# An antibody Fv against a Rhizobium album lysozyme inhibitor domain

This site posed a problem of mixed chemistry: acidic side chains that need polar partners lay among aromatic and aliphatic groups that favor cover from water, alongside a glycine-rich loop offering mostly backbone. The target was a C-type lysozyme inhibitor domain-containing protein from Rhizobium album, and the sequence used may be one domain of it.

Target sequence: MAGLLVLSASGIPPAKATVLPSYAGSWDCGVGVFTFTRNTYDAGEGPLTAQRVDVEDGSYHFIFDDGYSFWVSVNGREMQWLSDASGDSFTCSRVTN

Starting antibody Fv: VH: EVQLQQSGAELVKAGASVKLSCPASGLSIKGGPIHWVKQRPEQGLEWIGRILAYDGDTKFDPKFQGKATITADTSSNTAYLQLSSLTSEDTAVYYCARGEPLPMLYWGQGTTLTVSS VL: DIQMTQSSSSFSVSLGDRVTITCKATEDISNYIAWYQQKPGSAPRLLISGAKHLRTGVPSRFSGSGSGKDYTLSITSLQTEDVATYYCQQYYSYPRTFGGGTKLEIK

Nothing was measured in a lab: the structures were computed, and each effect was judged by how a structure prediction model rated the interface. Residues are numbered sequentially along each chain, not by an antibody scheme. Binder residues are labelled heavy or light, and each variant was made from, and compared with, the running best.

## The light chain around target Val31

The first variant had tryptophan in place of light Ser49, in the framework, and leucine in place of light Gly50, in CDR-L2. Predicted affinity was lower. Both original residues only grazed target Val31, with the glycine also near Gly30. The variant could not be placed reliably on the target, so its contacts are unknown. The larger side chains may have crowded the loop, though neither can be blamed individually.

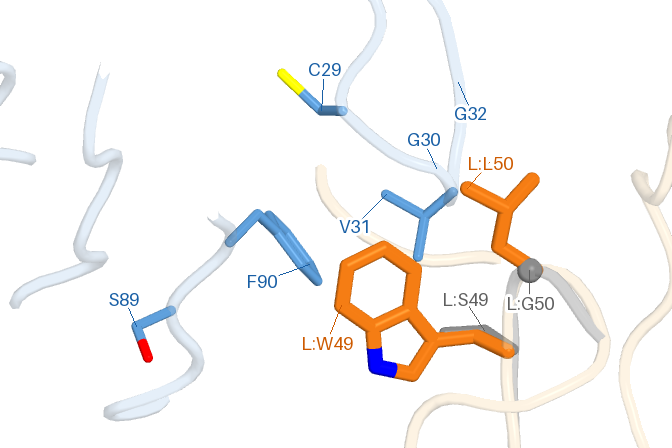
Tryptophan in place of light Ser49 and leucine in place of light Gly50, laid onto the earlier pose near target Gly30 and Val31, with old side chains gray, new ones orange and target residues blue. Here and below, any dashes link polar atoms that lie close in one sampled model; only those that persist from model to model count as bonds in the text.

Aspartate in place of heavy Pro33 (CDR-H1), together with isoleucine in place of light Tyr91 (CDR-L3), was computed to be unfavorable. The proline had packed against target Glu45, while the tyrosine lay against target Val31 and hydrogen-bonded to its backbone. No dependable pose emerged. Aspartate could repel Glu45 and isoleucine has no hydroxyl, so either mutation might have been costly.

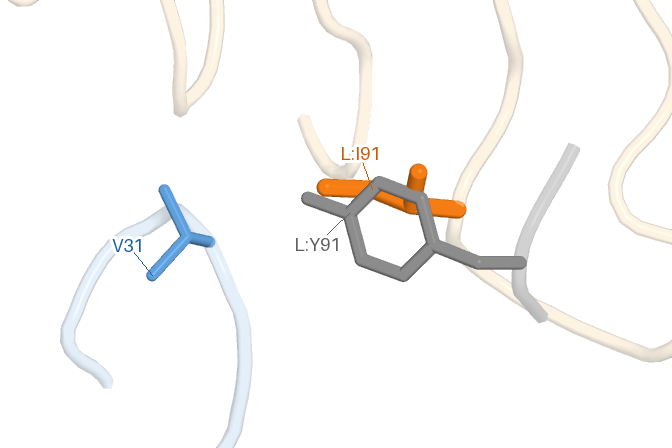
Isoleucine in place of light Tyr91, beside target Val31.

With valine in place of light Tyr91 as the sole mutation, the modelled interaction got weaker. The binding arrangement was again uncertain. Valine is hydrophobic, but it has neither the ring's reach nor a group able to replace the hydrogen bond to target Val31.

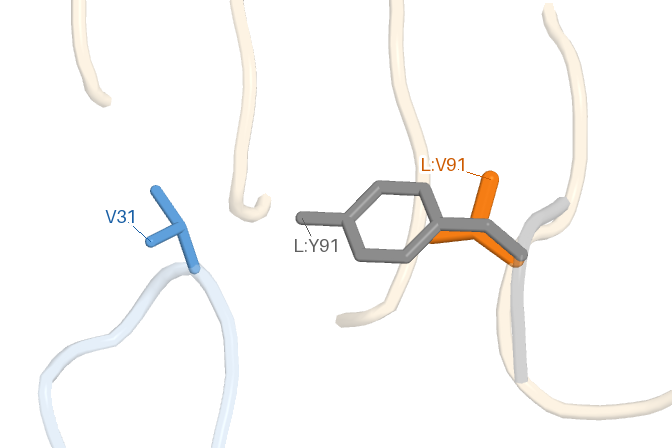
Valine in place of light Tyr91, laid onto the earlier pose beside target Val31.

Isoleucine in place of light Tyr91, this time alone, ranked lower. There was no trustworthy pose to inspect, but one more carbon than valine evidently did not make up for the tyrosine. This mutation was therefore unfavorable even without the aspartate at heavy position 33.

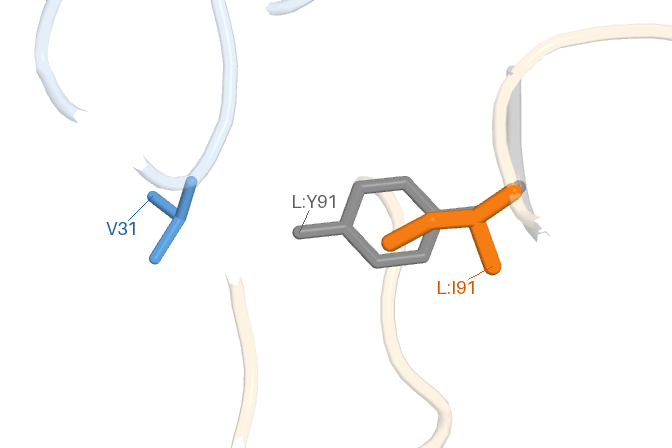
Isoleucine in place of light Tyr91, overlaid on the earlier pose at target Val31.

Another variant combined glutamine in place of light Arg55 (CDR-L2) with valine in place of light Tyr91, and predicted affinity fell. The arginine had packed against target Asp88 and formed a salt bridge with it, which neutral glutamine cannot do. The complex was not confidently modelled, and because the valine was unfavorable alone, the arginine's contribution remained unresolved. The starting design was still the running best.

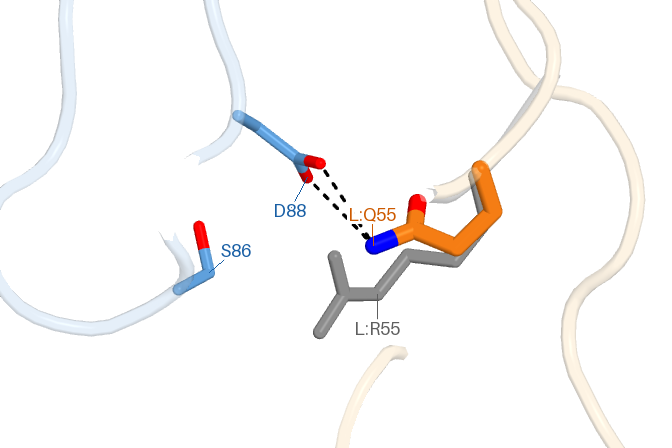
Glutamine in place of light Arg55, near target Ser86 and Asp88.

## Heavy CDR-H3 and the target serines

Aspartate in place of heavy Glu100, in CDR-H3, raised predicted affinity. The glutamate had packed against target Tyr68 and hydrogen-bonded to Tyr68 and Ser83. Aspartate kept these contacts and added hydrogen bonds to both the side chain and backbone of target Ser86, while neighboring heavy Pro101 gained packing against target Trp81. With the charge unchanged, the shorter side chain probably positioned its carboxylate better among these donors. This variant became the running best.

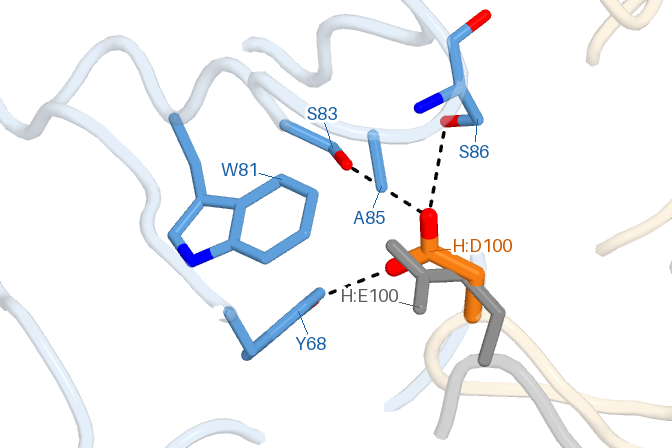
Aspartate in place of heavy Glu100, among target Tyr68, Trp81, Ser83 and Ser86.

## Light-chain loops facing target Gly30 to Val33 and Glu45

Glutamine in place of light Tyr32 (CDR-L1) and lysine in place of light Tyr94 (CDR-L3) together made the modelled interaction much weaker. Light Tyr32 had rested on target Val31 and Gly32, and light Tyr94 had both packed against and hydrogen-bonded to target Glu45. Lysine might seem a natural partner for that acid, but the variant lost both rings and yielded no reliable pose. The cost could not be divided between the mutations.

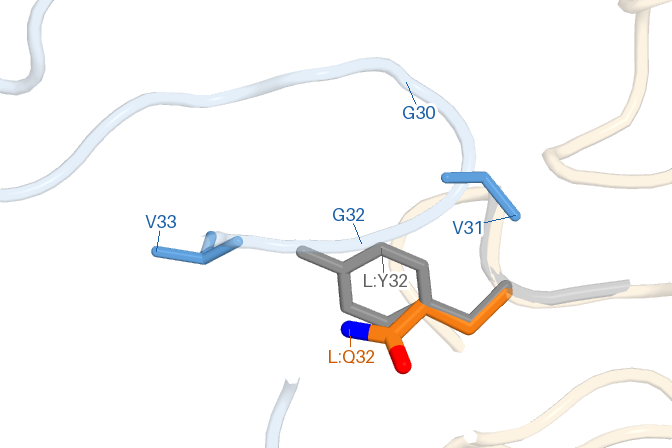
Glutamine in place of light Tyr32, laid onto the earlier pose along target Gly30 to Val33.

Predicted affinity also fell sharply with serine in place of light Tyr32 alone. The pose was uncertain, but serine is probably too short to cover target Val31 and Gly32 as the ring had. Keeping a hydroxyl was not enough in this background.

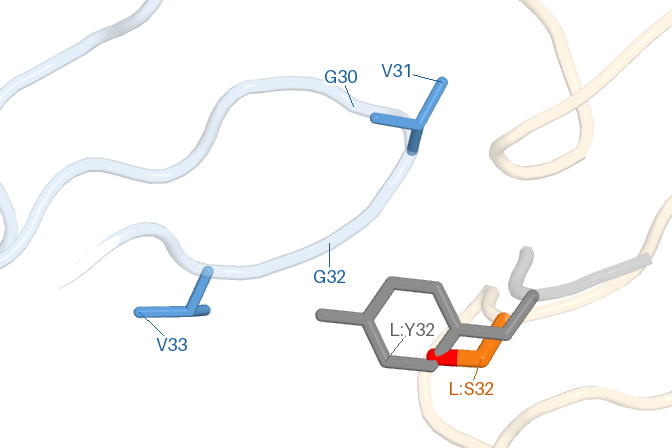
Serine in place of light Tyr32, beside target Gly30 to Val33.

Glutamate in place of light Gly50 ranked far lower. The glycine had lain just at the edge of contact with target Gly30 and Val31, and the variant had no convincing placement. As with the earlier leucine, lack of room is a plausible explanation, perhaps compounded here by burying a charge.

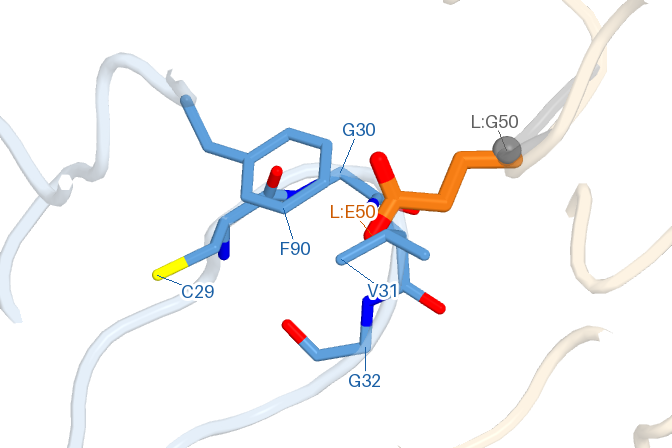
Glutamate in place of light Gly50, laid onto the earlier pose near target Gly30, Val31 and Phe90.

## Heavy CDR-H1 and the patch around target Phe64

With tyrosine in place of heavy Gly31, in CDR-H1, predicted affinity was much higher. The glycine had merely brushed target Leu48 and Asp66. Tyrosine packed against target Leu48, Phe64, Asp65, Asp66 and Tyr68, and hydrogen-bonded to Asp65. It apparently filled vacant space, with a ring suited to the hydrophobic residues and a hydroxyl suited to the acidic rim.

Elsewhere, heavy Tyr54 gained a hydrogen bond to the backbone of target Thr49, and heavy Leu102 met target Ala43. Heavy Asp100 lost hydrogen bonds to target Ser83 and Ser86, and heavy Pro101 lost its packing on Trp81. The tyrosine was carried forward in the new running best.

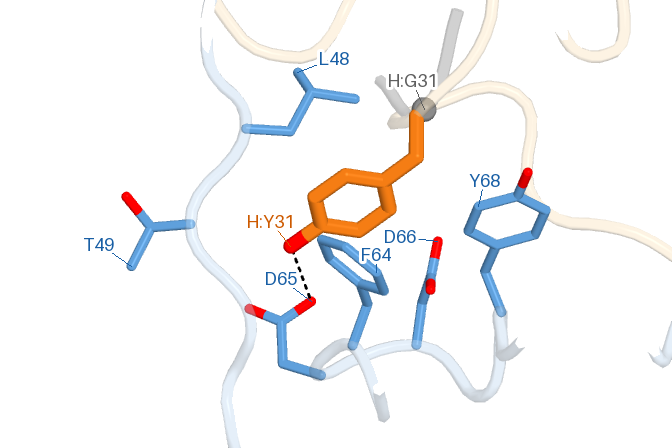
Tyrosine in place of heavy Gly31, against target Leu48, Phe64, Asp65, Asp66 and Tyr68.

The next variant carried isoleucine in place of heavy Gly32 (CDR-H1) and asparagine in place of heavy Asp55 (CDR-H2). It was computed to be favorable and became the running best. Neither original residue had a lasting target contact. Isoleucine now packed against target Tyr68, which heavy Leu27 and Tyr31 ceased to do, while the asparagine stayed out of contact. Heavy Asp100 recovered its bonds to target Ser83 and Ser86, heavy Lys30 packed against Asp66, and heavy Tyr54 lost its bond to Thr49. The new hydrophobic contact could explain the gain, but so could removing a negative charge near an acidic target, and neither mutation was tested alone.

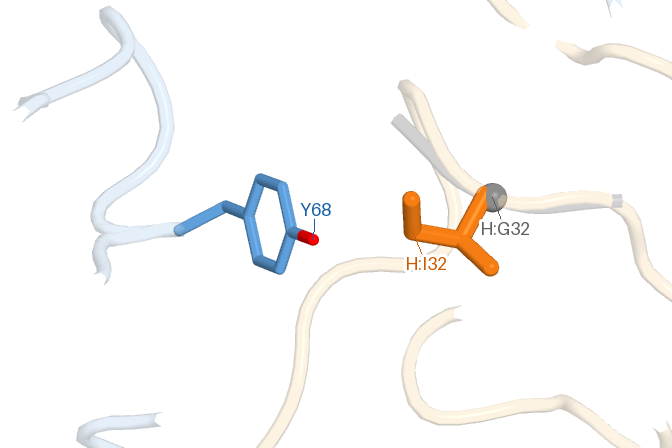
Isoleucine in place of heavy Gly32, beside target Tyr68.

## Contacts around target Val31, Glu45 and Phe90

Glutamate in place of light Tyr32 left predicted affinity about the same, and was not kept. In the running best, the tyrosine packed on target Gly32 and hydrogen-bonded to the backbone of Val33, whereas glutamate only skimmed Val31 to Val33. The contacts do not explain this tolerance. The improved heavy chain may have made the ring less necessary than when serine was tried.

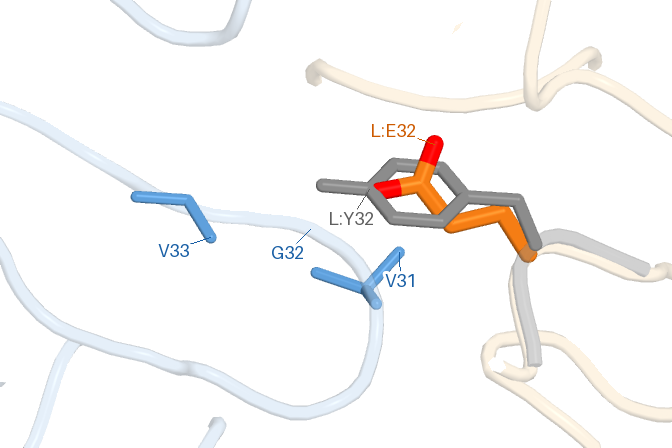
Glutamate in place of light Tyr32, near target Val31, Gly32 and Val33.

Serine in place of heavy Pro33 was computed to be strongly unfavorable. Proline's packing against target Glu45 dwindled to a faint touch. Heavy Leu27 gained contact with target Ala85 and heavy Asp100 a hydrogen bond to Tyr68, without making up the loss. Proline probably supplied both a nonpolar surface and a rigid backbone next to heavy Tyr31 and Ile32.

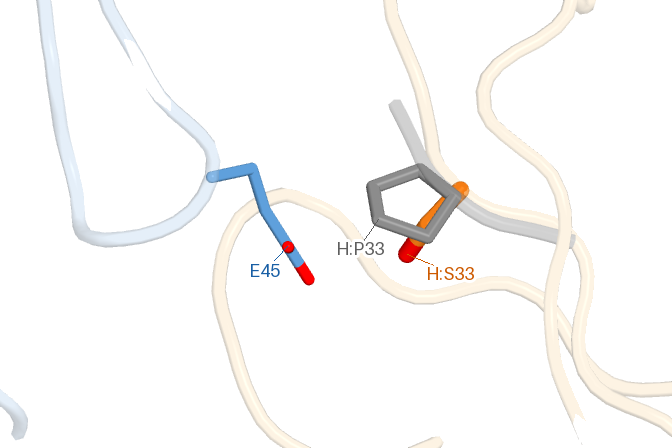
Serine in place of heavy Pro33, beside target Glu45.

The modelled interaction got weaker with methionine in place of heavy Pro101 (CDR-H3) and phenylalanine in place of light His53 (CDR-L2). Methionine kept proline's contacts with target Phe34, Ala43 and Trp81 and also reached Tyr41 and Phe90. Phenylalanine packed on target Gly30, whereas histidine had packed on Phe90. Heavy Leu27 and Asp100 gained contacts, but light Arg55 lost its packing on target Phe90 and light Thr56 a hydrogen bond to Asp88. A loosened CDR-L2 or a more flexible CDR-H3 may have outweighed the broader packing, though the mutations were not separated.

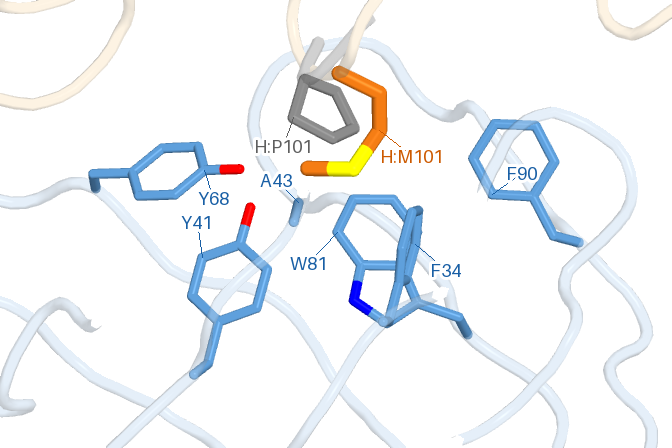
Methionine in place of heavy Pro101, among target Phe34, Tyr41, Ala43, Trp81 and Phe90.

Isoleucine in place of light Tyr91, tried on this running best, ranked far lower. Here a pose was available: isoleucine still packed against target Val31 but lacked the hydrogen bond to its backbone. Light Tyr32 also lost its bond to target Val33, light Arg55 its packing on Phe90, and heavy Lys30 its packing on Asp66, despite gains at heavy Leu27 and Asp100. Together with the earlier variants, this suggested that hydrophobic contact alone was insufficient at light position 91.

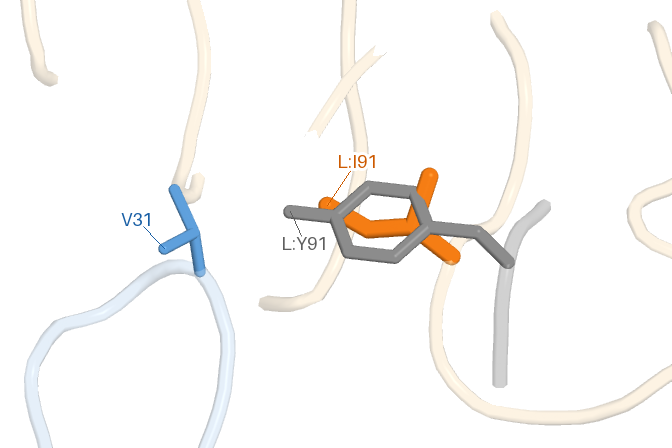
Isoleucine in place of light Tyr91, next to target Val31.

Predicted affinity was lower with glutamine in place of heavy Arg50 (CDR-H2) and serine in place of light Tyr32. The arginine's salt bridge to target Glu45 became a neutral hydrogen bond, and serine kept none of tyrosine's contacts with target Gly32 and Val33. Heavy Leu52 and light Tyr94 stopped packing against Glu45, as did heavy Lys30 against Asp66. Either mutation could have contributed, and neither was kept.

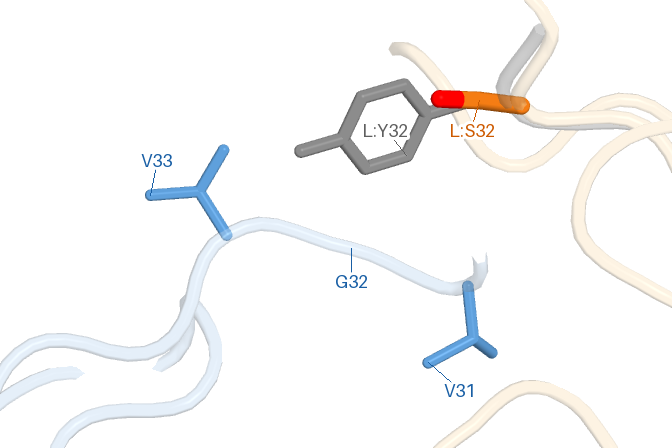
Serine in place of light Tyr32, near target Val31, Gly32 and Val33.

## The interface as a whole

The overall best design had tyrosine in place of heavy Gly31, isoleucine in place of heavy Gly32, asparagine in place of heavy Asp55 and aspartate in place of heavy Glu100, with the light chain unchanged. It ranked far higher than the start, and its interface was predicted with confidence.

Best design: VH: EVQLQQSGAELVKAGASVKLSCPASGLSIKYIPIHWVKQRPEQGLEWIGRILAYNGDTKFDPKFQGKATITADTSSNTAYLQLSSLTSEDTAVYYCARGDPLPMLYWGQGTTLTVSS VL: DIQMTQSSSSFSVSLGDRVTITCKATEDISNYIAWYQQKPGSAPRLLISGAKHLRTGVPSRFSGSGSGKDYTLSITSLQTEDVATYYCQQYYSYPRTFGGGTKLEIK

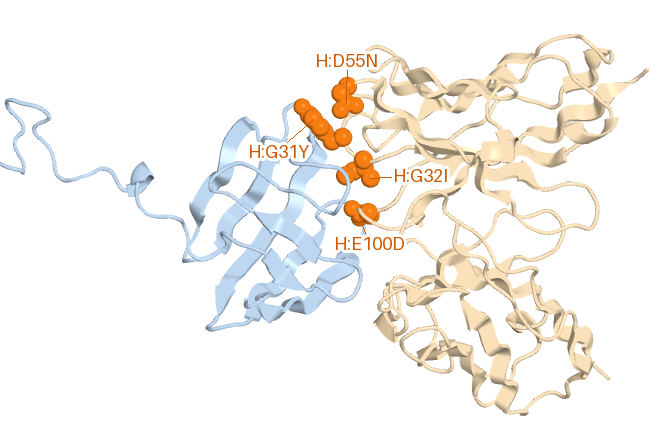
The whole final complex, with the target pale blue, the binder pale orange and side chains that differ from the start as orange spheres.

On the heavy chain, the predictions favored a hydrogen-bonding aromatic at position 31 for the target Leu48, Phe64 and Asp65 patch, a short carboxylate at 100 for target Ser83 and Ser86, and proline at 33 against target Glu45. Isoleucine at 32, against target Tyr68, was favored in combination with asparagine at 55. On the light chain, they favored tyrosine at 91, supplying both packing and a hydrogen bond at target Val31, and glycine at 50. Light position 32 accepted tyrosine or, with the improved heavy chain, glutamate.

The best model also met the target's acids with positive charges: heavy Arg50 and light Arg96 at Glu45, heavy Lys30 at Asp65, and light Arg55 at Asp88. Light Tyr94 supported the Glu45 contact, and heavy Pro101 covered target Phe34, Ala43 and Trp81, although none of these residues was tested alone. The predictions argued against bulk or charge at light 50, aliphatic replacements at light 91, and serine at heavy 33 or light 32.